Mutating a minibinder against a halobacterial ester cyclase

The binder covered a stretch of β-sheet on an ester cyclase from Halobacteria, along with the helix and acidic tail at the end of the target's chain. The sheet offered a patch of methionine, leucine and valine, bordered by glutamates. A 65-residue minibinder laid its first helix across this surface, with the following loop near the tail.

The target sequence was: MAQATSDIEQCVKEWIDIWNNGAYERLPDVLDESATVYDPGAPGGVLEGRDEFEVHLQELRTGFPDFTIEIGEMLSEDGVVMTEWTATATHDGQFNDIPATNRKIELQGMSKTVVRDGQIVEDQVCHDFYAFLEQLGLTDE

The binder started as: MKRTFRDLQKKMIRMLIEEAKHAKEVKSKNPGFPMYVVADGFRGVLYADNPEEVDEVIKQLEKLL

A model of the two together, with the target as the first chain:
Amino acid sequence: MAQATSDIEQCVKEWIDIWNNGAYERLPDVLDESATVYDPGAPGGVLEGRDEFEVHLQELRTGFPDFTIEIGEMLSEDGVVMTEWTATATHDGQFNDIPATNRKIELQGMSKTVVRDGQIVEDQVCHDFYAFLEQLGLTDE
Amino acid sequence: MKRTFRDLQKKMIRMLIEEAKHAKEVKSKNPGFPMYVVADGFRGVLYADNPEEVDEVIKQLEKLL
Repeated sequence: MAQATSDIEQCVKEWIDIWNNGAYERLPDVLDESATVYDPGAPGGVLEGRDEFEVHLQELRTGFPDFTIEIGEMLSEDGVVMTEWTATATHDGQFNDIPATNRKIELQGMSKTVVRDGQIVEDQVCHDFYAFLEQLGLTDE
Repeated sequence: MKRTFRDLQKKMIRMLIEEAKHAKEVKSKNPGFPMYVVADGFRGVLYADNPEEVDEVIKQLEKLL
């Protein structure tokens, strides 16, 4: 039966809820210890393993305490989940070496998430990191 | 209107292409910025950190459409 479709989409919904709430203690429930997260905003474009991802999410939520992902459409096939989303946040804290600008961001994005045995083994995050920097006023014209 | 899984895959591929083009544009105006284009290829993820590699990533993504 199609139990896998509903279960893997729920896994990704819980994953996004962790992003939204900074619920780092829940990461082992949804993210494989050796999972790879590809994100153009991450140093080098990739985070290898649960620990590297947790550090990244901590930095993100320090800079953007109200960071929120809203799920648009989510469809899945053969252990892969495609998710449309909108992210909103306010730059109210230190993010890396950048002091708070108090600017707001709104980004449209998509993710391709691979789930195996109830855990995410790979997540490909698609968002325009350079539009993000432009919204914060951090780029030259 | 009902979209399919493949429709979402194609949308993401098109977004990755547009992000790659934007990354090149911003990098040309901001030489000190890192440039990482992270995209899904056939089974793996492609990196590019210079304009010539980014063009190759775009070509590979276009083949998936």

All the structures and effects on binding described here came from computer prediction, and none was measured in a laboratory. Each mutant carried two mutations and was compared with the working design, meaning the best one up to that point.

The first mutant, L16Y with M35L, was likely an improvement. In the binder's helix, L16 had rested on the target's C126. Tyrosine kept that contact and reached the target's Q124, its ring supplying packing and its hydroxyl allowing a hydrogen bond. Loop position 35 only grazed the target's Y130 with either side chain. The new bond was a plausible source of the gain, though neither mutation was tested alone. This became the working design.

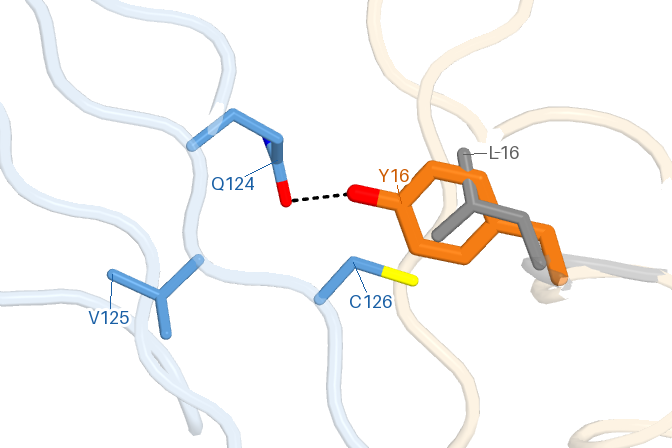
L16Y beside the target's Q124, V125 and C126, with the old side chain gray, the new one orange and target residues blue. The close-ups each come from a single predicted structure, whose polar contacts are dashed; the text follows the consensus of the predictions, so the two can differ.

As a result of M15Y and V26L, predicted affinity decreased. Both larger helix residues touched more of the target: Y15 added Q108 to methionine's contacts with G109, M110 and C126, while L26 reached beyond Y130 to E134 and T139. However, the binder's P34 lost its backbone hydrogen bond to the target's Y130, so the added bulk may have disturbed the fit nearby. Both mutations were dropped.

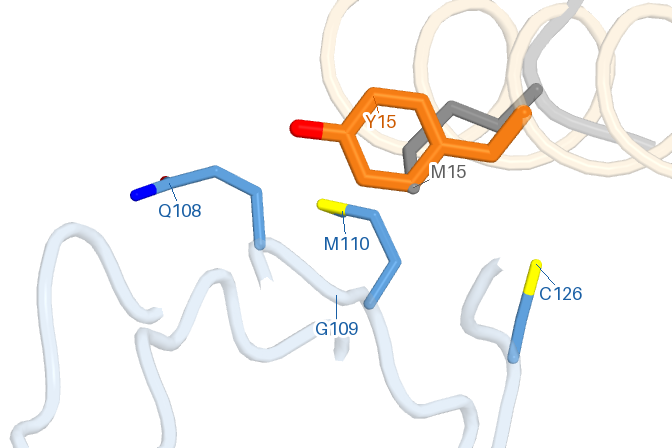
M15Y with the target's Q108, G109, M110 and C126.

The thing to know about K11Y with E19R was that it left the modelled interaction about the same. Tyrosine at helix position 11 stayed on the target's M110 but gave up lysine's salt bridge to E84. Arginine at 19 still lay against the target's H127 and D128, trading a hydrogen bond to the backbone of D128 for one to that of Q108. Gains and losses may have cancelled, and the working design stood.

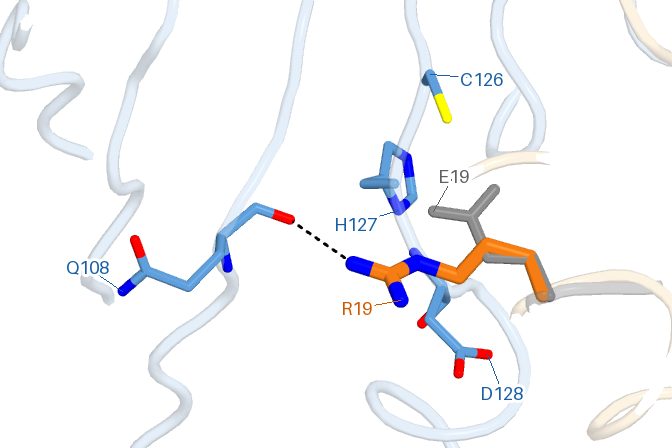
E19R with the target's Q108, C126, H127 and D128.

With E19Y and F33I, the predicted association seemed to improve. Tyrosine gave up glutamate's hydrogen bond to the target's backbone, but spread its packing from H127 and D128 onto C126 and removed a negative charge from beside D128. In the binder's loop, isoleucine kept phenylalanine's contact with the target's T139 and let go of L133. Either mutation could have been responsible, and both were carried into the new working design.

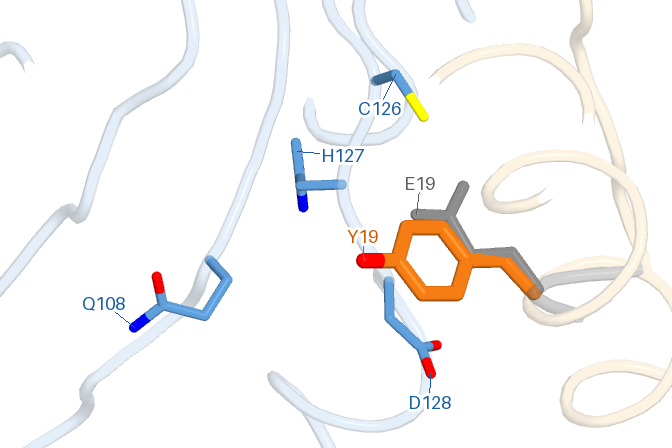
E19Y with the target's Q108, C126, H127 and D128.

All told, the F5M and Y19S mutant was predicted to bind about as well as the working design. Near the start of the helix, flexible, oily methionine covered the same target residues as phenylalanine: L75, S76, E77, V80 and M82. Serine at 19 touched only the target's D128, and the binder's Y16 lost its hydrogen bond to the target's Q124. Apparently neither that bond nor the ring at 19 was essential. The mutant was not kept.

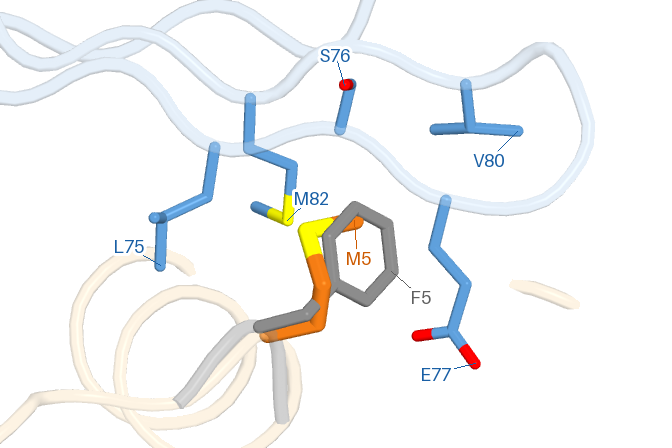
F5M with the target's L75, S76, E77, V80 and M82.

A23G with A39F was likely a setback. The binder's A23 had sat against the target's Y130, and glycine, which has no side chain and tends to destabilize helices, hardly reached it. The backbone hydrogen bond from the binder's P34 to that tyrosine also disappeared. On the binder's first strand, F39 skimmed the target's Q124 just as alanine had, gaining nothing for its size. The pair was discarded.

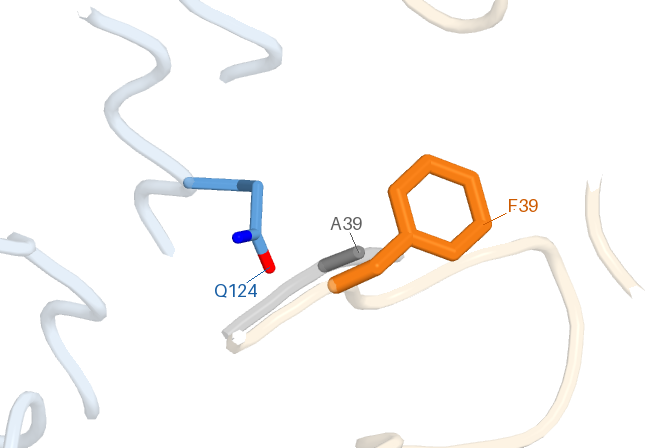
A39F near the target's Q124.

After K11R and N30T, computed affinity held. Arginine preserved lysine's salt bridge to the target's E84 and its packing on M110, adding a hydrogen bond to Q108. In the loop, threonine matched asparagine's contact with the target's T139 and its hydrogen bond to the backbone of D140. Both swaps conserved the local chemistry, which probably explained the tie, and neither was adopted.

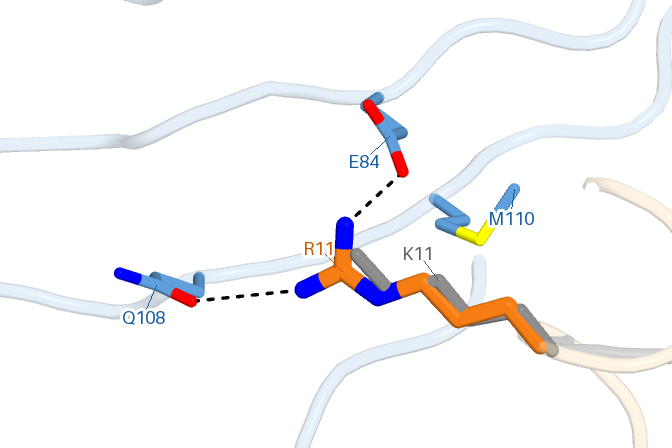
K11R with the target's E84, Q108 and M110.

The main point about F5L with L8H was that it greatly weakened the predicted interaction. The binder's F5 and L8 had together covered the sheet's hydrophobic patch, with L8 on the target's L75, M82, E84 and M110. The mutant could not be placed reliably on the target, so its contacts were unknown. A polar histidine among those oily side chains was a reasonable suspect, though the smaller residue at 5 may have contributed. Both were set aside.

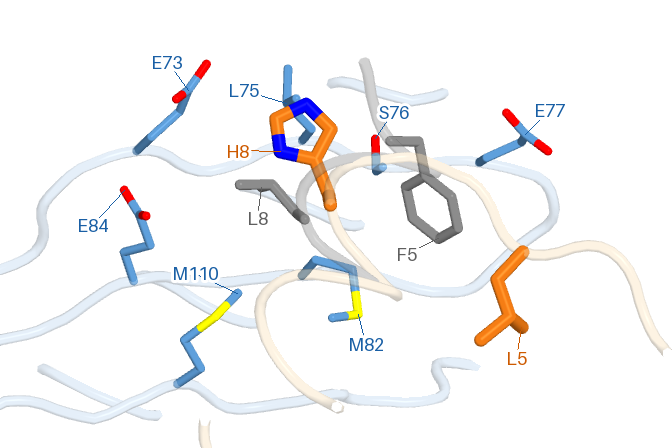
L8H and F5L, laid onto the earlier design's pose, with the target's E73, L75, S76, E77, M82, E84 and M110.

With L35T and A39K, the modelled association seemed to deteriorate. Position 35 went from brushing the target's Y130 to bonding with it through the binder's backbone, while K39 found no lasting partner. Next door, the binder's D40 lost its salt bridge to the target's K112 and its packing on Q124. Positions that hardly touched the target may have been supporting ones that did. The working design stayed.

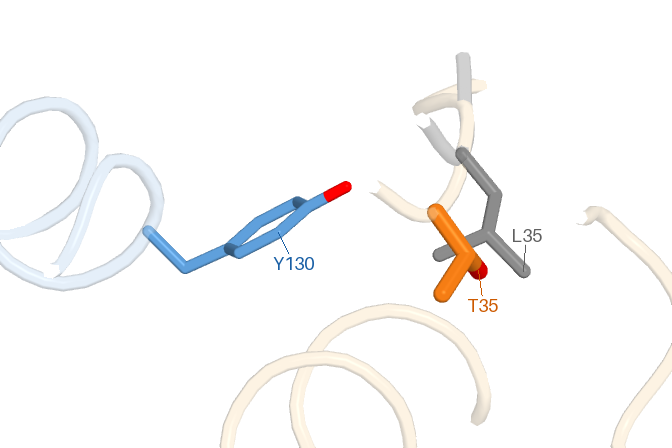
L35T near the target's Y130.

Overall, the L8I and V26R mutant was predicted to bind far more weakly. Isoleucine stayed on the target's L75, M82 and M110 but no longer reached E84. Arginine remained on the target's Y130 and gained a salt bridge to E134 and a hydrogen bond to T139, while the binder's K29 and N30 lost packing on the tail. Isoleucine's branching close to the backbone might have fitted poorly, or arginine might have crowded the tail. Neither was kept.

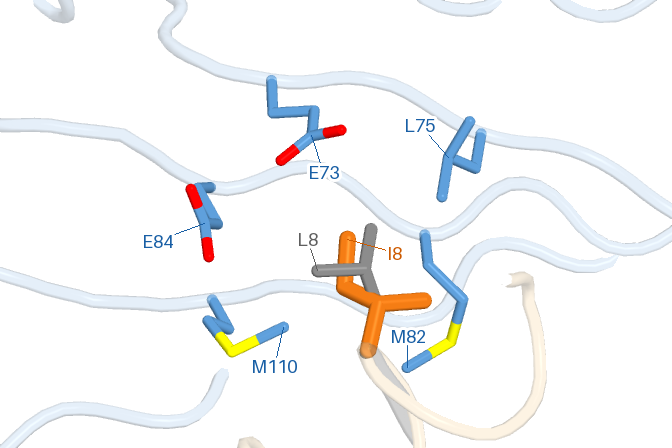
L8I with the target's E73, L75, M82, E84 and M110.

R3M with A23F was likely a large setback. Near the binder's N-terminus, R3 had formed salt bridges with the target's E73 and E84, whereas uncharged methionine merely grazed L75. Phenylalanine at 23 lost alanine's seat on the target's Y130, and the binder's N30 and I33 came off the tail. The ring may have been too big for the space, but contacts suffered at both ends of the helix. This mutant was dropped too.

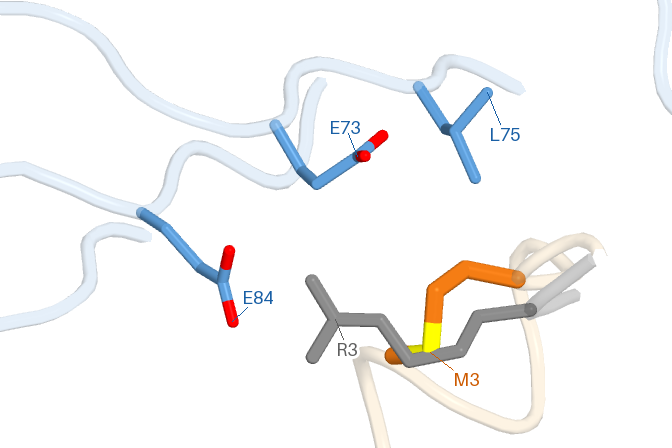
R3M with the target's E73, L75 and E84.

Following Y19N and K29E, expected affinity was essentially unchanged. Asparagine packed only on the target's D128 but hydrogen-bonded to the backbone of H127. At the end of the helix, K29 had lain against the target's E141, and glutamate put a like charge there. The exposed tail may have been mobile enough to soften the repulsion. The working design remained in place.

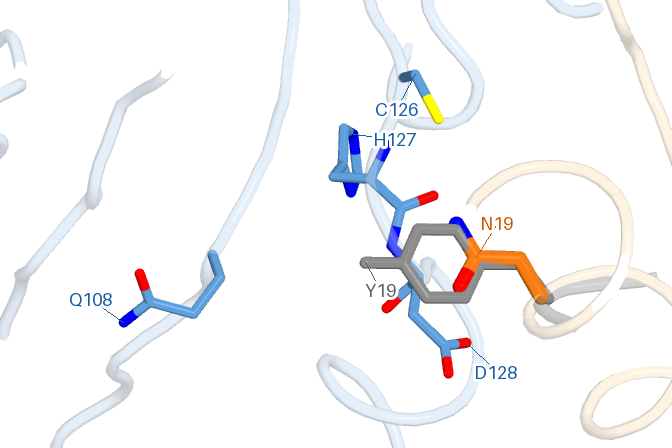
Y19N with the target's Q108, C126, H127 and D128.

What mattered about K11R with I33F was that it weakened the computed interaction. Arginine again paired with the target's E84 and packed on M110. The restored phenylalanine touched the target's L133 as well as T139, so the contacts offered no clear explanation. Since K11R had been tolerated earlier, suspicion fell on the ring at 33, hinting that F33I had contributed to the earlier gain. The binder kept K11 and I33.

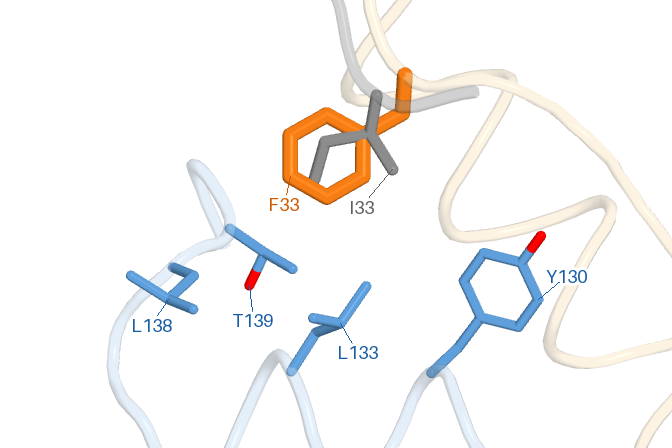
I33F with the target's Y130, L133, L138 and T139.

With N30D and V45Q, the predicted association seemed to hold. Aspartate kept the hydrogen bond to the backbone of the target's D140, though it left T139 and brought its charge near D140's own. On the binder's second strand, glutamine packed on the target's Y38 as valine had and added a hydrogen bond to Q124. Both sites appeared to accept polar side chains, but neither mutation was retained.

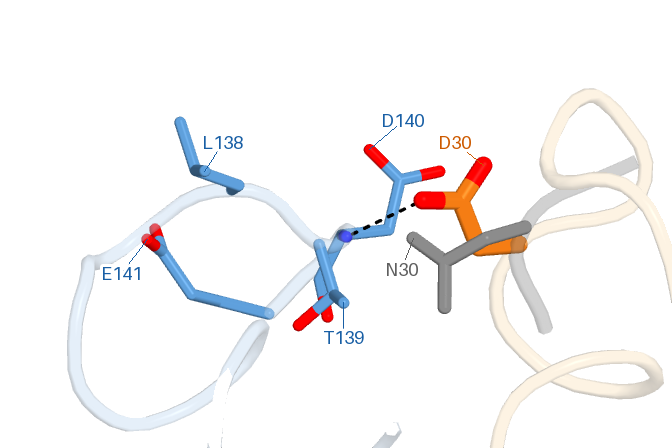
N30D with the target's L138, T139, D140 and E141.

On balance, the F5I and L35Q mutant was predicted to bind more weakly. Isoleucine touched the same target residues as phenylalanine, and Q35 made a backbone hydrogen bond to the target's Y130. As in the L35T mutant, the binder's D40 lost the target's K112 and Q124. That repetition suggested a hydrophobic residue at 35 helped position the strand, although a poorer fit at 5 could not be excluded. The pair was left behind.

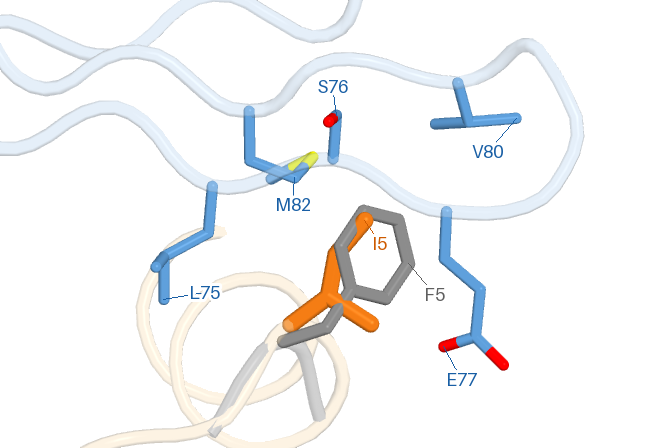
F5I with the target's L75, S76, E77, V80 and M82.

N30K with I33Y was likely a major setback. Despite the tail's negative charge, lysine scarcely reached the target's D140 and lost asparagine's backbone bond there, along with the contact on T139. Tyrosine packed on the target's T139, as isoleucine had. A ring at 33 had again accompanied a loss, though the long lysine could have shared the blame. Neither went forward.

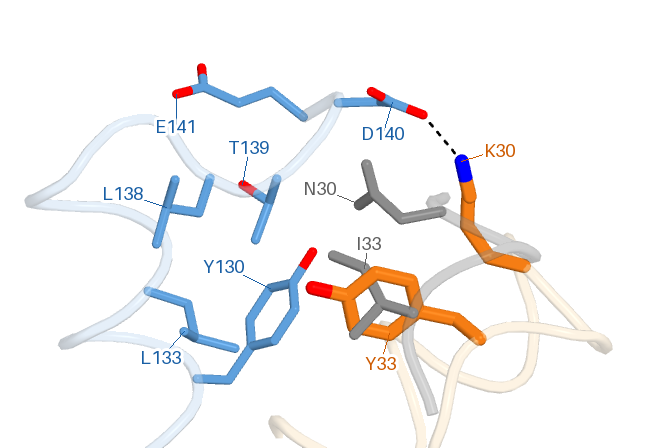
I33Y and N30K with the target's Y130, L133, L138, T139, D140 and E141.

As a result of N30A and Y36R, modelled affinity barely moved. Alanine gave up the target's T139 and D140 and touched E141, suggesting that asparagine's hydrogen bond was dispensable. In the same binder loop, arginine kept tyrosine's packing on the target's G44 and its backbone bond to Y130, while its other hydrogen bond shifted from the backbone of G44 to that of P40. The working design was unchanged.

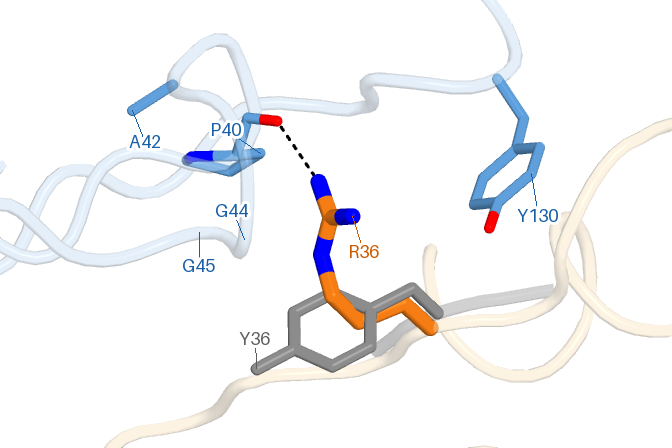
Y36R with the target's P40, A42, G44, G45 and Y130.

The thing to know about R3N with V45L was that it left the predicted interaction much as it was. Asparagine replaced arginine's salt bridges with a hydrogen bond to the target's E73, and leucine took over valine's packing on the target's Y38. A neutral polar residue thus seemed sufficient at 3, which made A23F the likelier culprit in the R3M mutant. These mutations were not adopted.

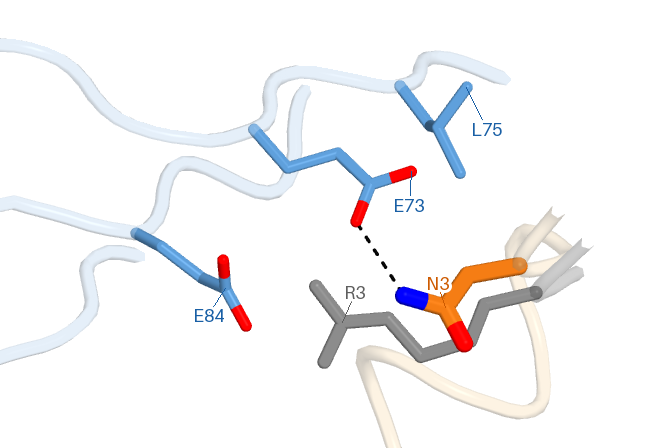
R3N with the target's E73, L75 and E84.

The best design overall carried L16Y, E19Y, F33I and M35L. It was predicted to bind far better than the starting design, with a confidently modelled interface.

Its sequence was: MKRTFRDLQKKMIRMYIEYAKHAKEVKSKNPGIPLYVVADGFRGVLYADNPEEVDEVIKQLEKLL

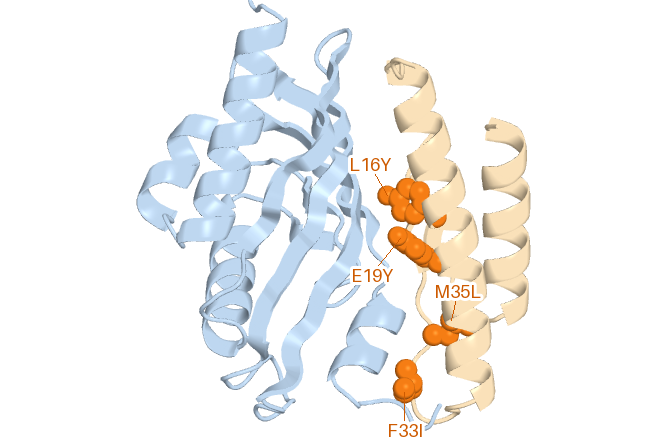
The whole final complex, with the target pale blue, the binder pale orange and the side chains that differ from the start as orange spheres.

The predictions favored a binder with a hydrophobic helix face, in which F5, L8, M12 and M15 covered the target's sheet around L75, M82, M110 and C126. Methionine could serve at 5, while both replacements of L8 came with large losses. Y16 packed on the target's C126 and bonded to Q124, and position 19 accepted tyrosine or small polar residues. The binder's R3 and K11 complemented the target's E73 and E84, although each charge could be lost in a mutant that held its ground.

Around the target's Y130 and tail, the predictions favored compact side chains: alanine at 23, valine at 26, a short residue at 30 and isoleucine at 33. The binder's H22 hydrogen-bonded to the target's D128 and E134 but was never varied. Leucine at 35 and alanine at 39 were preferred near the binder's D40, which paired with the target's K112. Since mutations came in pairs, these preferences remained inferences. The changes to avoid, by these predictions, were disturbing L8, putting glycine at 23 or a polar residue at 35, and adding bulk beside the target's Y130 and tail, even when it brought new contacts.